Target: the HTH myb-type domain-containing protein from rosids, possibly a single domain of it: MRIHQRARSQSNPMTDISLKPAPVRPYVRSKTPRLRWTPALHRSFTHAVESLGGEERATPKMVLQIMGVTGLTISHVKSHLQVL

Starting binder: MRRMLRFAERQAKRFIENMKRNGKSEEYIRESIRDFALLIRELFKNGFSKSFIRRQIERLKKIIRRRKDLSEDERLKVAYLINFLYQVLDALQ

This is the structural model for those sequences.
Amino acid sequence: MRIHQRARSQSNPMTDISLKPAPVRPYVRSKTPRLRWTPALHRSFTHAVESLGGEERATPKMVLQIMGVTGLTISHVKSHLQVL
Amino acid sequence: MRRMLRFAERQAKRFIENMKRNGKSEEYIRESIRDFALLIRELFKNGFSKSFIRRQIERLKKIIRRRKDLSEDERLKVAYLINFLYQVLDALQ
Repeated sequence: MRIHQRARSQSNPMTDISLKPAPVRPYVRSKTPRLRWTPALHRSFTHAVESLGGEERATPKMVLQIMGVTGLTISHVKSHLQVL
Repeated sequence: MRRMLRFAERQAKRFIENMKRNGKSEEYIRESIRDFALLIRELFKNGFSKSFIRRQIERLKKIIRRRKDLSEDERLKVAYLINFLYQVLDALQ
């Protein structure tokens, strides 16, 4: 799918997620705040994953729906599932 | 006990609002409200005991494991109940 080429100049939040660039996000990271996985946020994530039957049965979309956290995106959840 | 009842009702309401934000049908919402209400009644009858709550979590997880025919929405409905129980359990610790 497309790479989000002009997202950064948009003043309102980030932007077009469009998903999932493949890689490269540029090696120079932007100044936008990154999500922090605090212990409380991680516990909510772990509860959601267990509620869905474990890592093998929990899709990022379902985890995101169960958690219901404002500002959390499917990319955040997908990335967090991969390091679990 | 009355404090835990109010907490549980408040958390169930938050999950119902979450379902509305995620576009669940009115029928799905109505069924979920009924499911939460029945579950909260059982928690109250059992004194919000941690062991009872843990047994309900395991019972519901078993449904997820055994019913491989469940659709995504059906699995989510059960998962919302399990997650609600985790939140009640956390508030007791």

All structures and binding effects described here were computed rather than measured, and may be mistaken.

## Design 1: L76K

Leu76, in the binder's fourth helix, lay against the target's Met62 and Ile66. With lysine there, the design came out behind the starting binder in the prediction. The pose shifted, and Lys76 kept Met62 and hydrogen-bonded to the target's Gln65 but lost Ile66. A charged side chain probably suited this nonpolar patch less well than leucine.

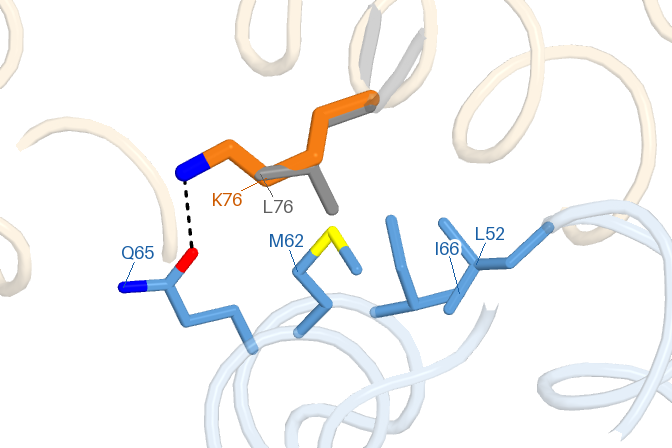
L76K near the target's Met62, Gln65 and Ile66, with the old side chain in gray, the new one in orange and target residues in blue. Only one of the repeated predictions is pictured each time, with dashes for its possible hydrogen bonds; some don't hold up in repeat predictions, and the text doesn't count them.

## Design 2: E72I

Glu72, also in helix 4, touched the target's Met62. Isoleucine left the ranking about the same, so the starting binder remained the current lead. Ile72 made no steady contact, and the salt bridge from the binder's Lys61 to the target's Glu50 disappeared. Neither lost interaction appeared essential.

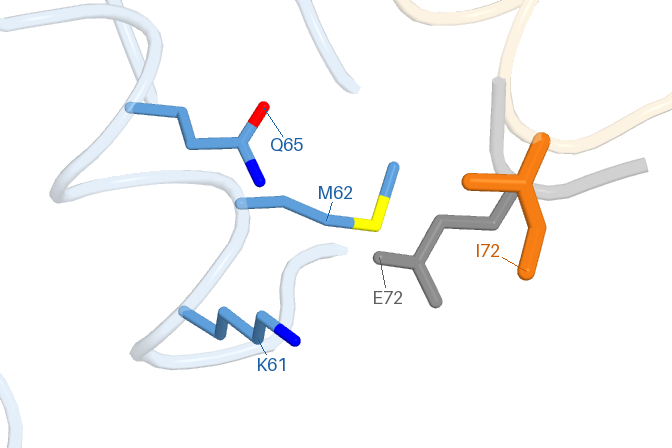
E72I with the target's Lys61, Met62 and Gln65.

## Design 3: A79F

Ala79 of helix 4 sat against the target's Ser51 and Leu52. Replacing it with phenylalanine was computed to be unfavorable. The ring reached the target's Leu52, Met62 and Ile66, but the binder shifted, gaining some contacts while losing its hydrogen bonds to Arg57 and its salt bridge to Glu50. The site probably had too little room for a large side chain.

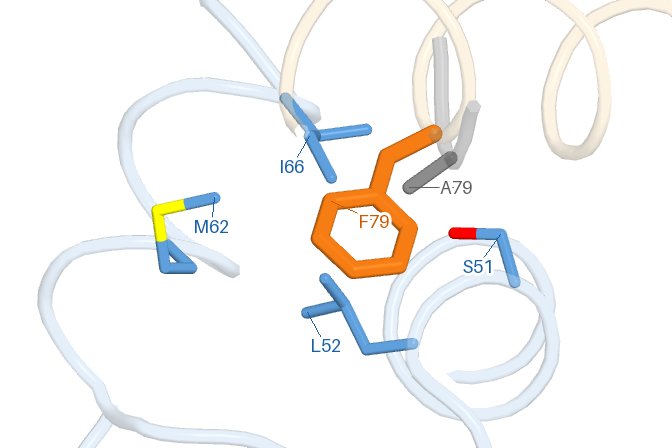
A79F among the target's Ser51, Leu52, Met62 and Ile66.

## Design 4: Y80F

Tyr80 in helix 4 hydrogen-bonded to the backbone of the target's Gln65 and rested on Ile66. On changing it to phenylalanine, the modelled interaction got stronger, and this design became the current lead. In a shifted pose, Phe80 lay against both Gln65 and Ile66, while the binder's Tyr86 lost its hydrogen bond to the target's Glu50. Removing the hydroxyl may have let the ring settle better and avoided the cost of burying a polar group.

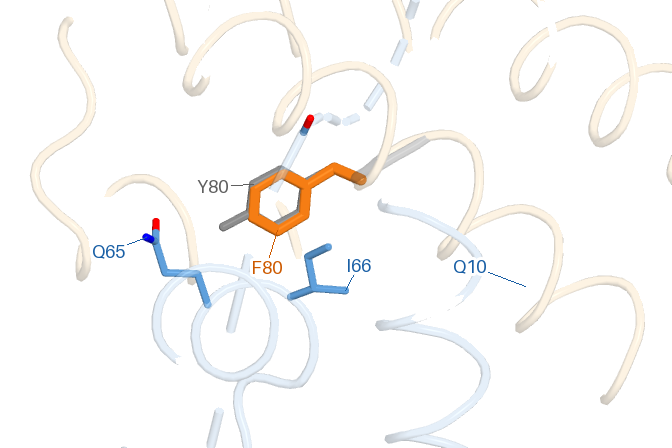
Y80F beside the target's Gln65 and Ile66.

## Design 5: N83P

In the current lead, the binder's Asn83 hydrogen-bonded to the target's Ser51 and the backbone of His47, and touched Ile66. The proline variant ranked far lower. Pro83 only grazed Ser51 and Ile66, the pose moved, and the binder's Asp90 lost its hydrogen bond to His47. Proline cannot donate a hydrogen bond and tends to kink helices, so it likely both removed a polar anchor and distorted helix 4.

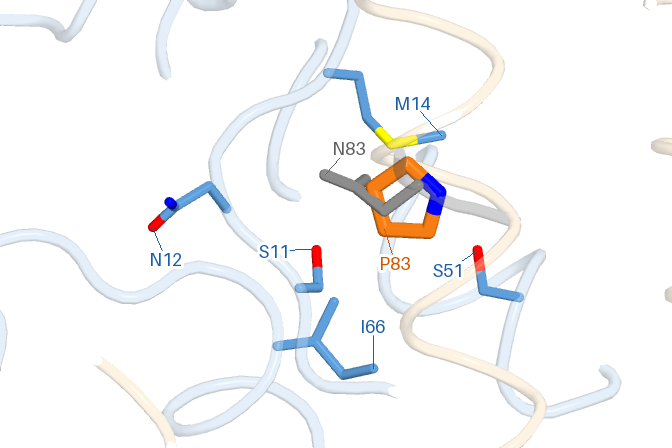
N83P with nearby target residues, including Ser51 and Ile66.

## Design 6: R75L

Arg75 of helix 4 hydrogen-bonded to the backbones of the target's Leu52 and Arg57 and touched Met62, but also brought its positive charge close to Arg57. Leucine came out ahead in the prediction, making Y80F+R75L the current lead. Leu75 nestled against Leu52 and Met62. As the pose adjusted, the backbone of the binder's Arg67 bonded to Arg57, and Tyr86 regained its hydrogen bond to the target's Glu50. Nonpolar packing and relief of repulsion probably outweighed the lost bonds, although the binder's Lys68 now lay near Arg57.

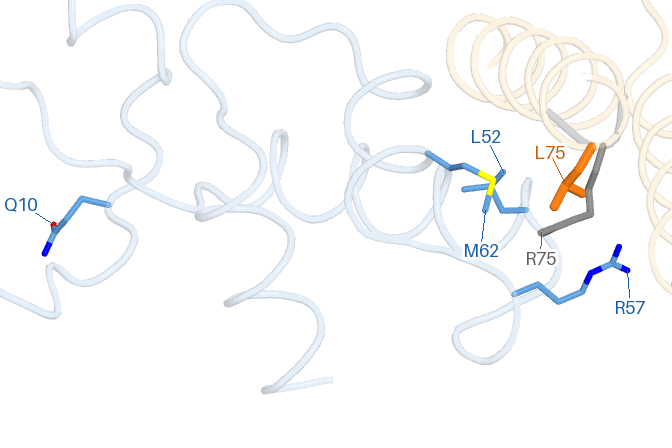
R75L with the target's Leu52, Arg57 and Met62.

## Design 7: N22Q

Asn22, in the binder's first helix, touched the target's Gln65. Glutamine made no clear difference to the prediction and was not kept. Gln22 added a hydrogen bond to the Gln65 backbone, but the binder's Asn18 lost its own, and Asn83 and Asp90 lost theirs to the target's His47. The gain and losses may have cancelled.

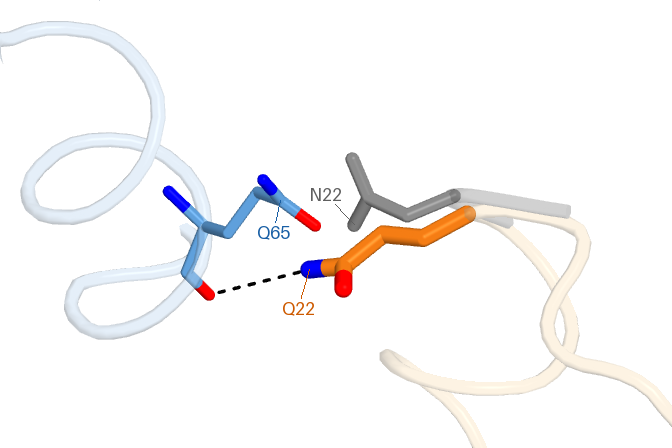
N22Q next to the target's Gln65.

## Design 8: K68L

Lys68, in the loop before helix 4, sat near the target's similarly charged Arg57. With leucine, the design ranked level with the current lead and was not adopted. Leu68 made only glancing contact with Arg57. A flexible lysine in a loop may have felt little repulsion to begin with.

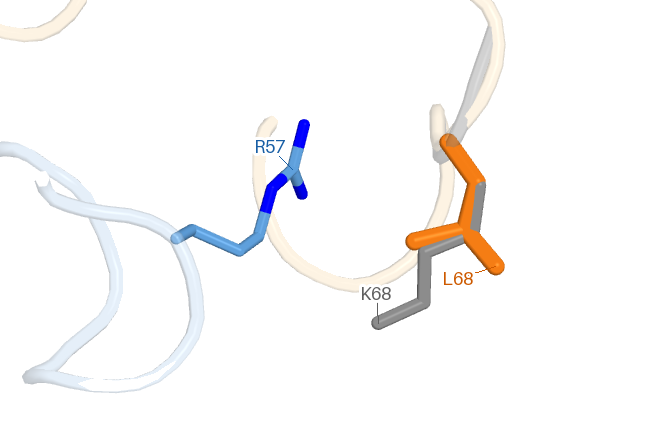
K68L near the target's Arg57.

## Design 9: L60Y

Leu60 in helix 3 had no steady contact with the target. Tyrosine was computed to be roughly neutral, and the current lead stood. Although the pose shifted, Tyr60 did not engage the target either, which probably explained the indifference.

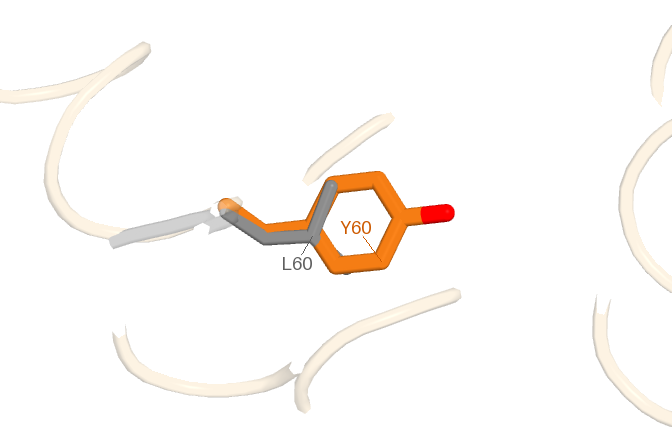
L60Y, with no target residue close enough to be drawn.

## Design 10: I82F

Ile82 of helix 4 rested on the target's Ser51. The modelled interaction got weaker with phenylalanine. Phe82 touched Glu50 as well as Ser51, but the pose changed, breaking the backbone hydrogen bond from the binder's Asn83 to Ser51 and the bond from Asp90 to the target's His47. The bulkier ring likely pushed the helix out of its preferred position.

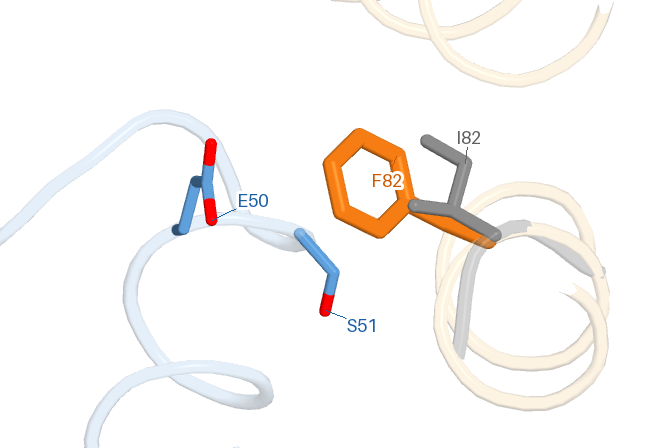
I82F against the target's Glu50 and Ser51.

## Design 11: L76N

The binder's Leu76 now contacted the target's Met62, Gln65 and Ile66. Asparagine ranked lower than the current lead. Like lysine earlier, it kept Met62 and hydrogen-bonded to Gln65 but gave up Ile66; the binder's Lys24 also lost its bond to Gln65. Together, the variants suggested that a hydrogen bond here could not replace nonpolar contact.

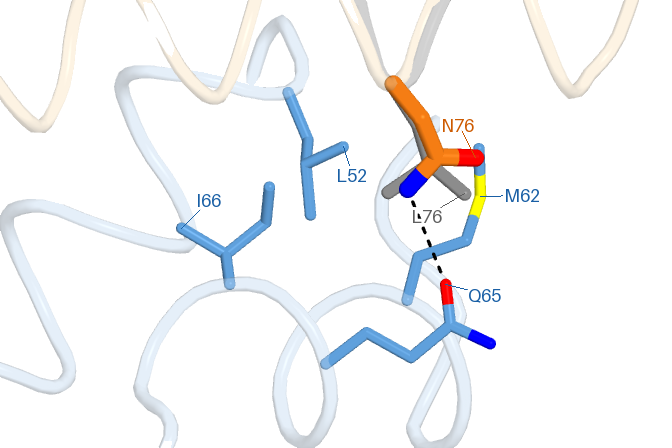
L76N among the target's Leu52, Met62, Gln65 and Ile66.

## Design 12: F84H

Phe84 belonged to helix 4 but made no lasting contact with the target. The prediction hardly changed with histidine, which was not retained. His84 likewise stayed out of the interface, so its greater polarity probably had little to act on.

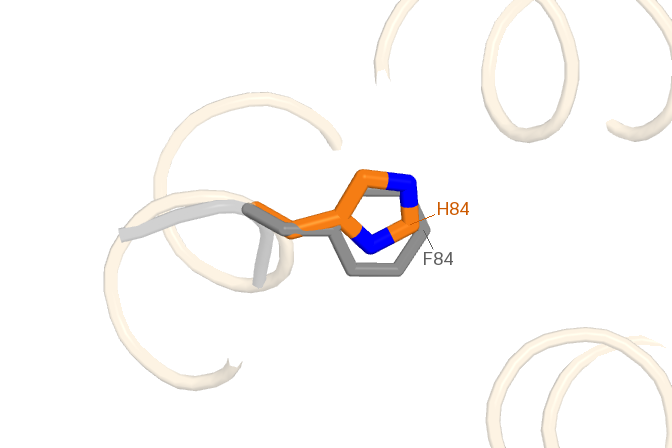
F84H, with no target residue within drawing range.

## Design 13: N18I

Asn18 in helix 1 hydrogen-bonded to the backbone of the target's Gln65. Isoleucine came out neither ahead nor behind in the prediction, leaving the current lead in place. Ile18 leaned on Gln65, and the binder's Arg14 bonded to the backbones of Gln65 and Ile66, while its Asn22, Lys24 and Phe80 lost touch with Gln65. This edge of the interface seemed to accept alternative arrangements.

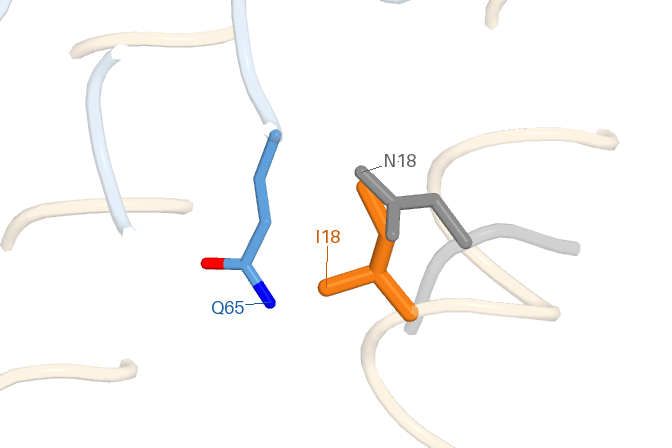
N18I beside the target's Gln65.

## Design 14: Y86N

Tyr86 of helix 4 lay across the target's His47 and Glu50 and hydrogen-bonded to the latter. Asparagine in its place was computed to be unfavorable. Asn86 merely brushed the target's Ser51, and the binder's Asn83 and Asp90 lost their hydrogen bonds to His47. The short side chain probably could not cover the surface that the ring had spanned.

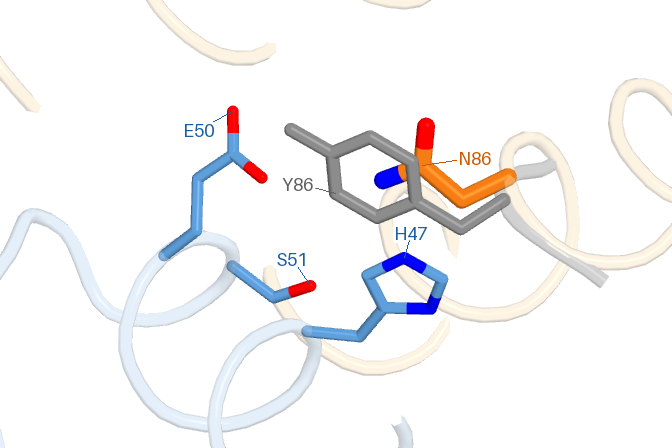
Y86N with the target's His47, Glu50 and Ser51.

## Design 15: M1S

Met1, at the binder's amino terminus, had no stable target contact. The serine variant ranked about the same and was set aside. Ser1 made no steady contact either, as might be expected of a chain end away from the interface.

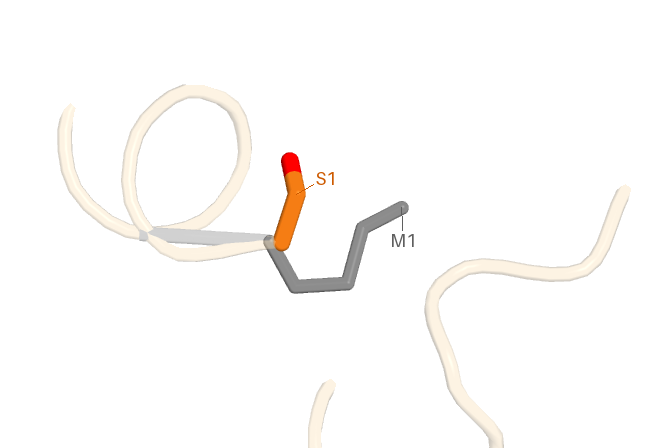
M1S, with no target residue near enough to show.

## Design 16: E72D

The binder's Glu72 still touched the target's Met62. Shortening it to aspartate left the modelled interaction essentially unchanged, and glutamate stayed. Asp72 preserved the Met62 contact. Since isoleucine had lost that contact without penalty, the position probably contributed little.

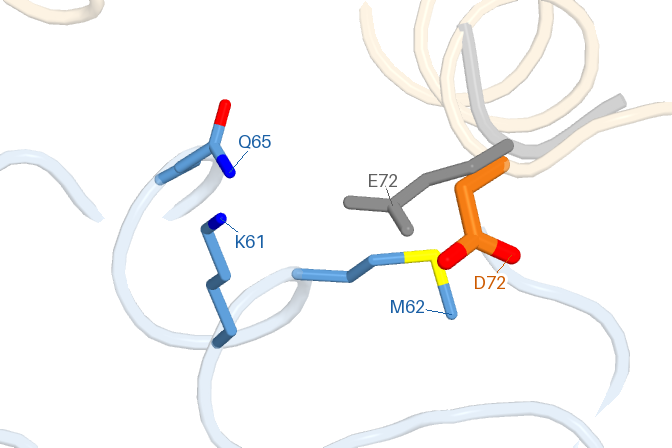
E72D near the target's Lys61, Met62 and Gln65.

## Design 17: D90E

Asp90, late in helix 4, formed a salt bridge with the target's Arg43 and a hydrogen bond with His47. Glutamate was computed to perform similarly and was not carried forward. Glu90 held the salt bridge but not the His47 bond, suggesting that the latter was dispensable.

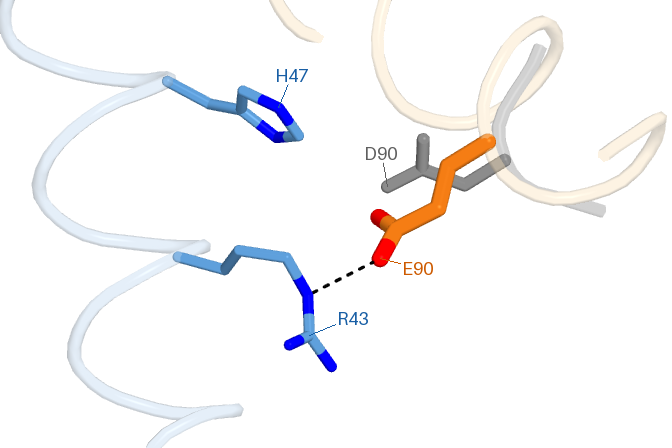
D90E with the target's Arg43 and His47.

## Design 18: N22H

Asn22 of helix 1 remained in contact with the target's Gln65. Histidine did not appreciably move the ranking, and the current lead was retained. His22 also lay against Gln65. As with glutamine, the result pointed to a position tolerant of different polar side chains.

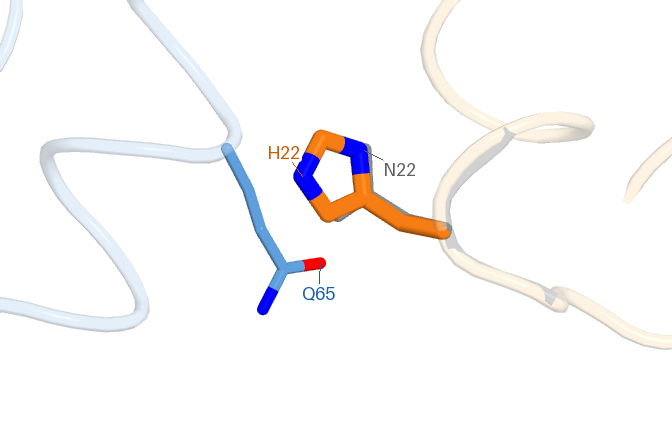
N22H against the target's Gln65.

## Final design and target preferences

The best design was Y80F+R75L, which came out ahead of the starting binder in the prediction.

Final sequence: MRRMLRFAERQAKRFIENMKRNGKSEEYIRESIRDFALLIRELFKNGFSKSFIRRQIERLKKIIRRRKDLSEDELLKVAFLINFLYQVLDALQ

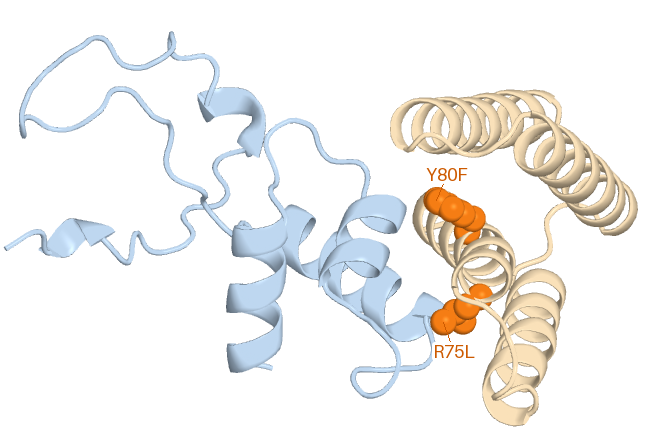
The whole final complex, with the target in pale blue, the binder in pale orange and the side chains that differ from the start as orange spheres.

The predictions favored an interface carried by the binder's fourth helix. Nonpolar Leu75, Leu76 and Phe80 covered the target's Leu52, Met62 and Ile66, with small Ala79 and medium-sized Ile82 fitting against its Ser51. Further along, the binder's Asn83 supplied hydrogen bonds to the target's Ser51 and His47, and Tyr86 provided a broad ring over His47 and Glu50. Either acidic residue at binder position 90 paired with the target's Arg43, though the need for that charge was not tested. Binder positions 1, 18, 22, 60, 68, 72 and 84 tolerated the edits tried, without gain.

The predictions argued against polar or charged side chains at binder position 76, bulky rings at 79 or 82, a short side chain at 86 and, most strongly, proline at 83. At positions 75 and 80, they favored hydrophobic contact over arginine and tyrosine, even at the cost of hydrogen bonds to the target's backbone.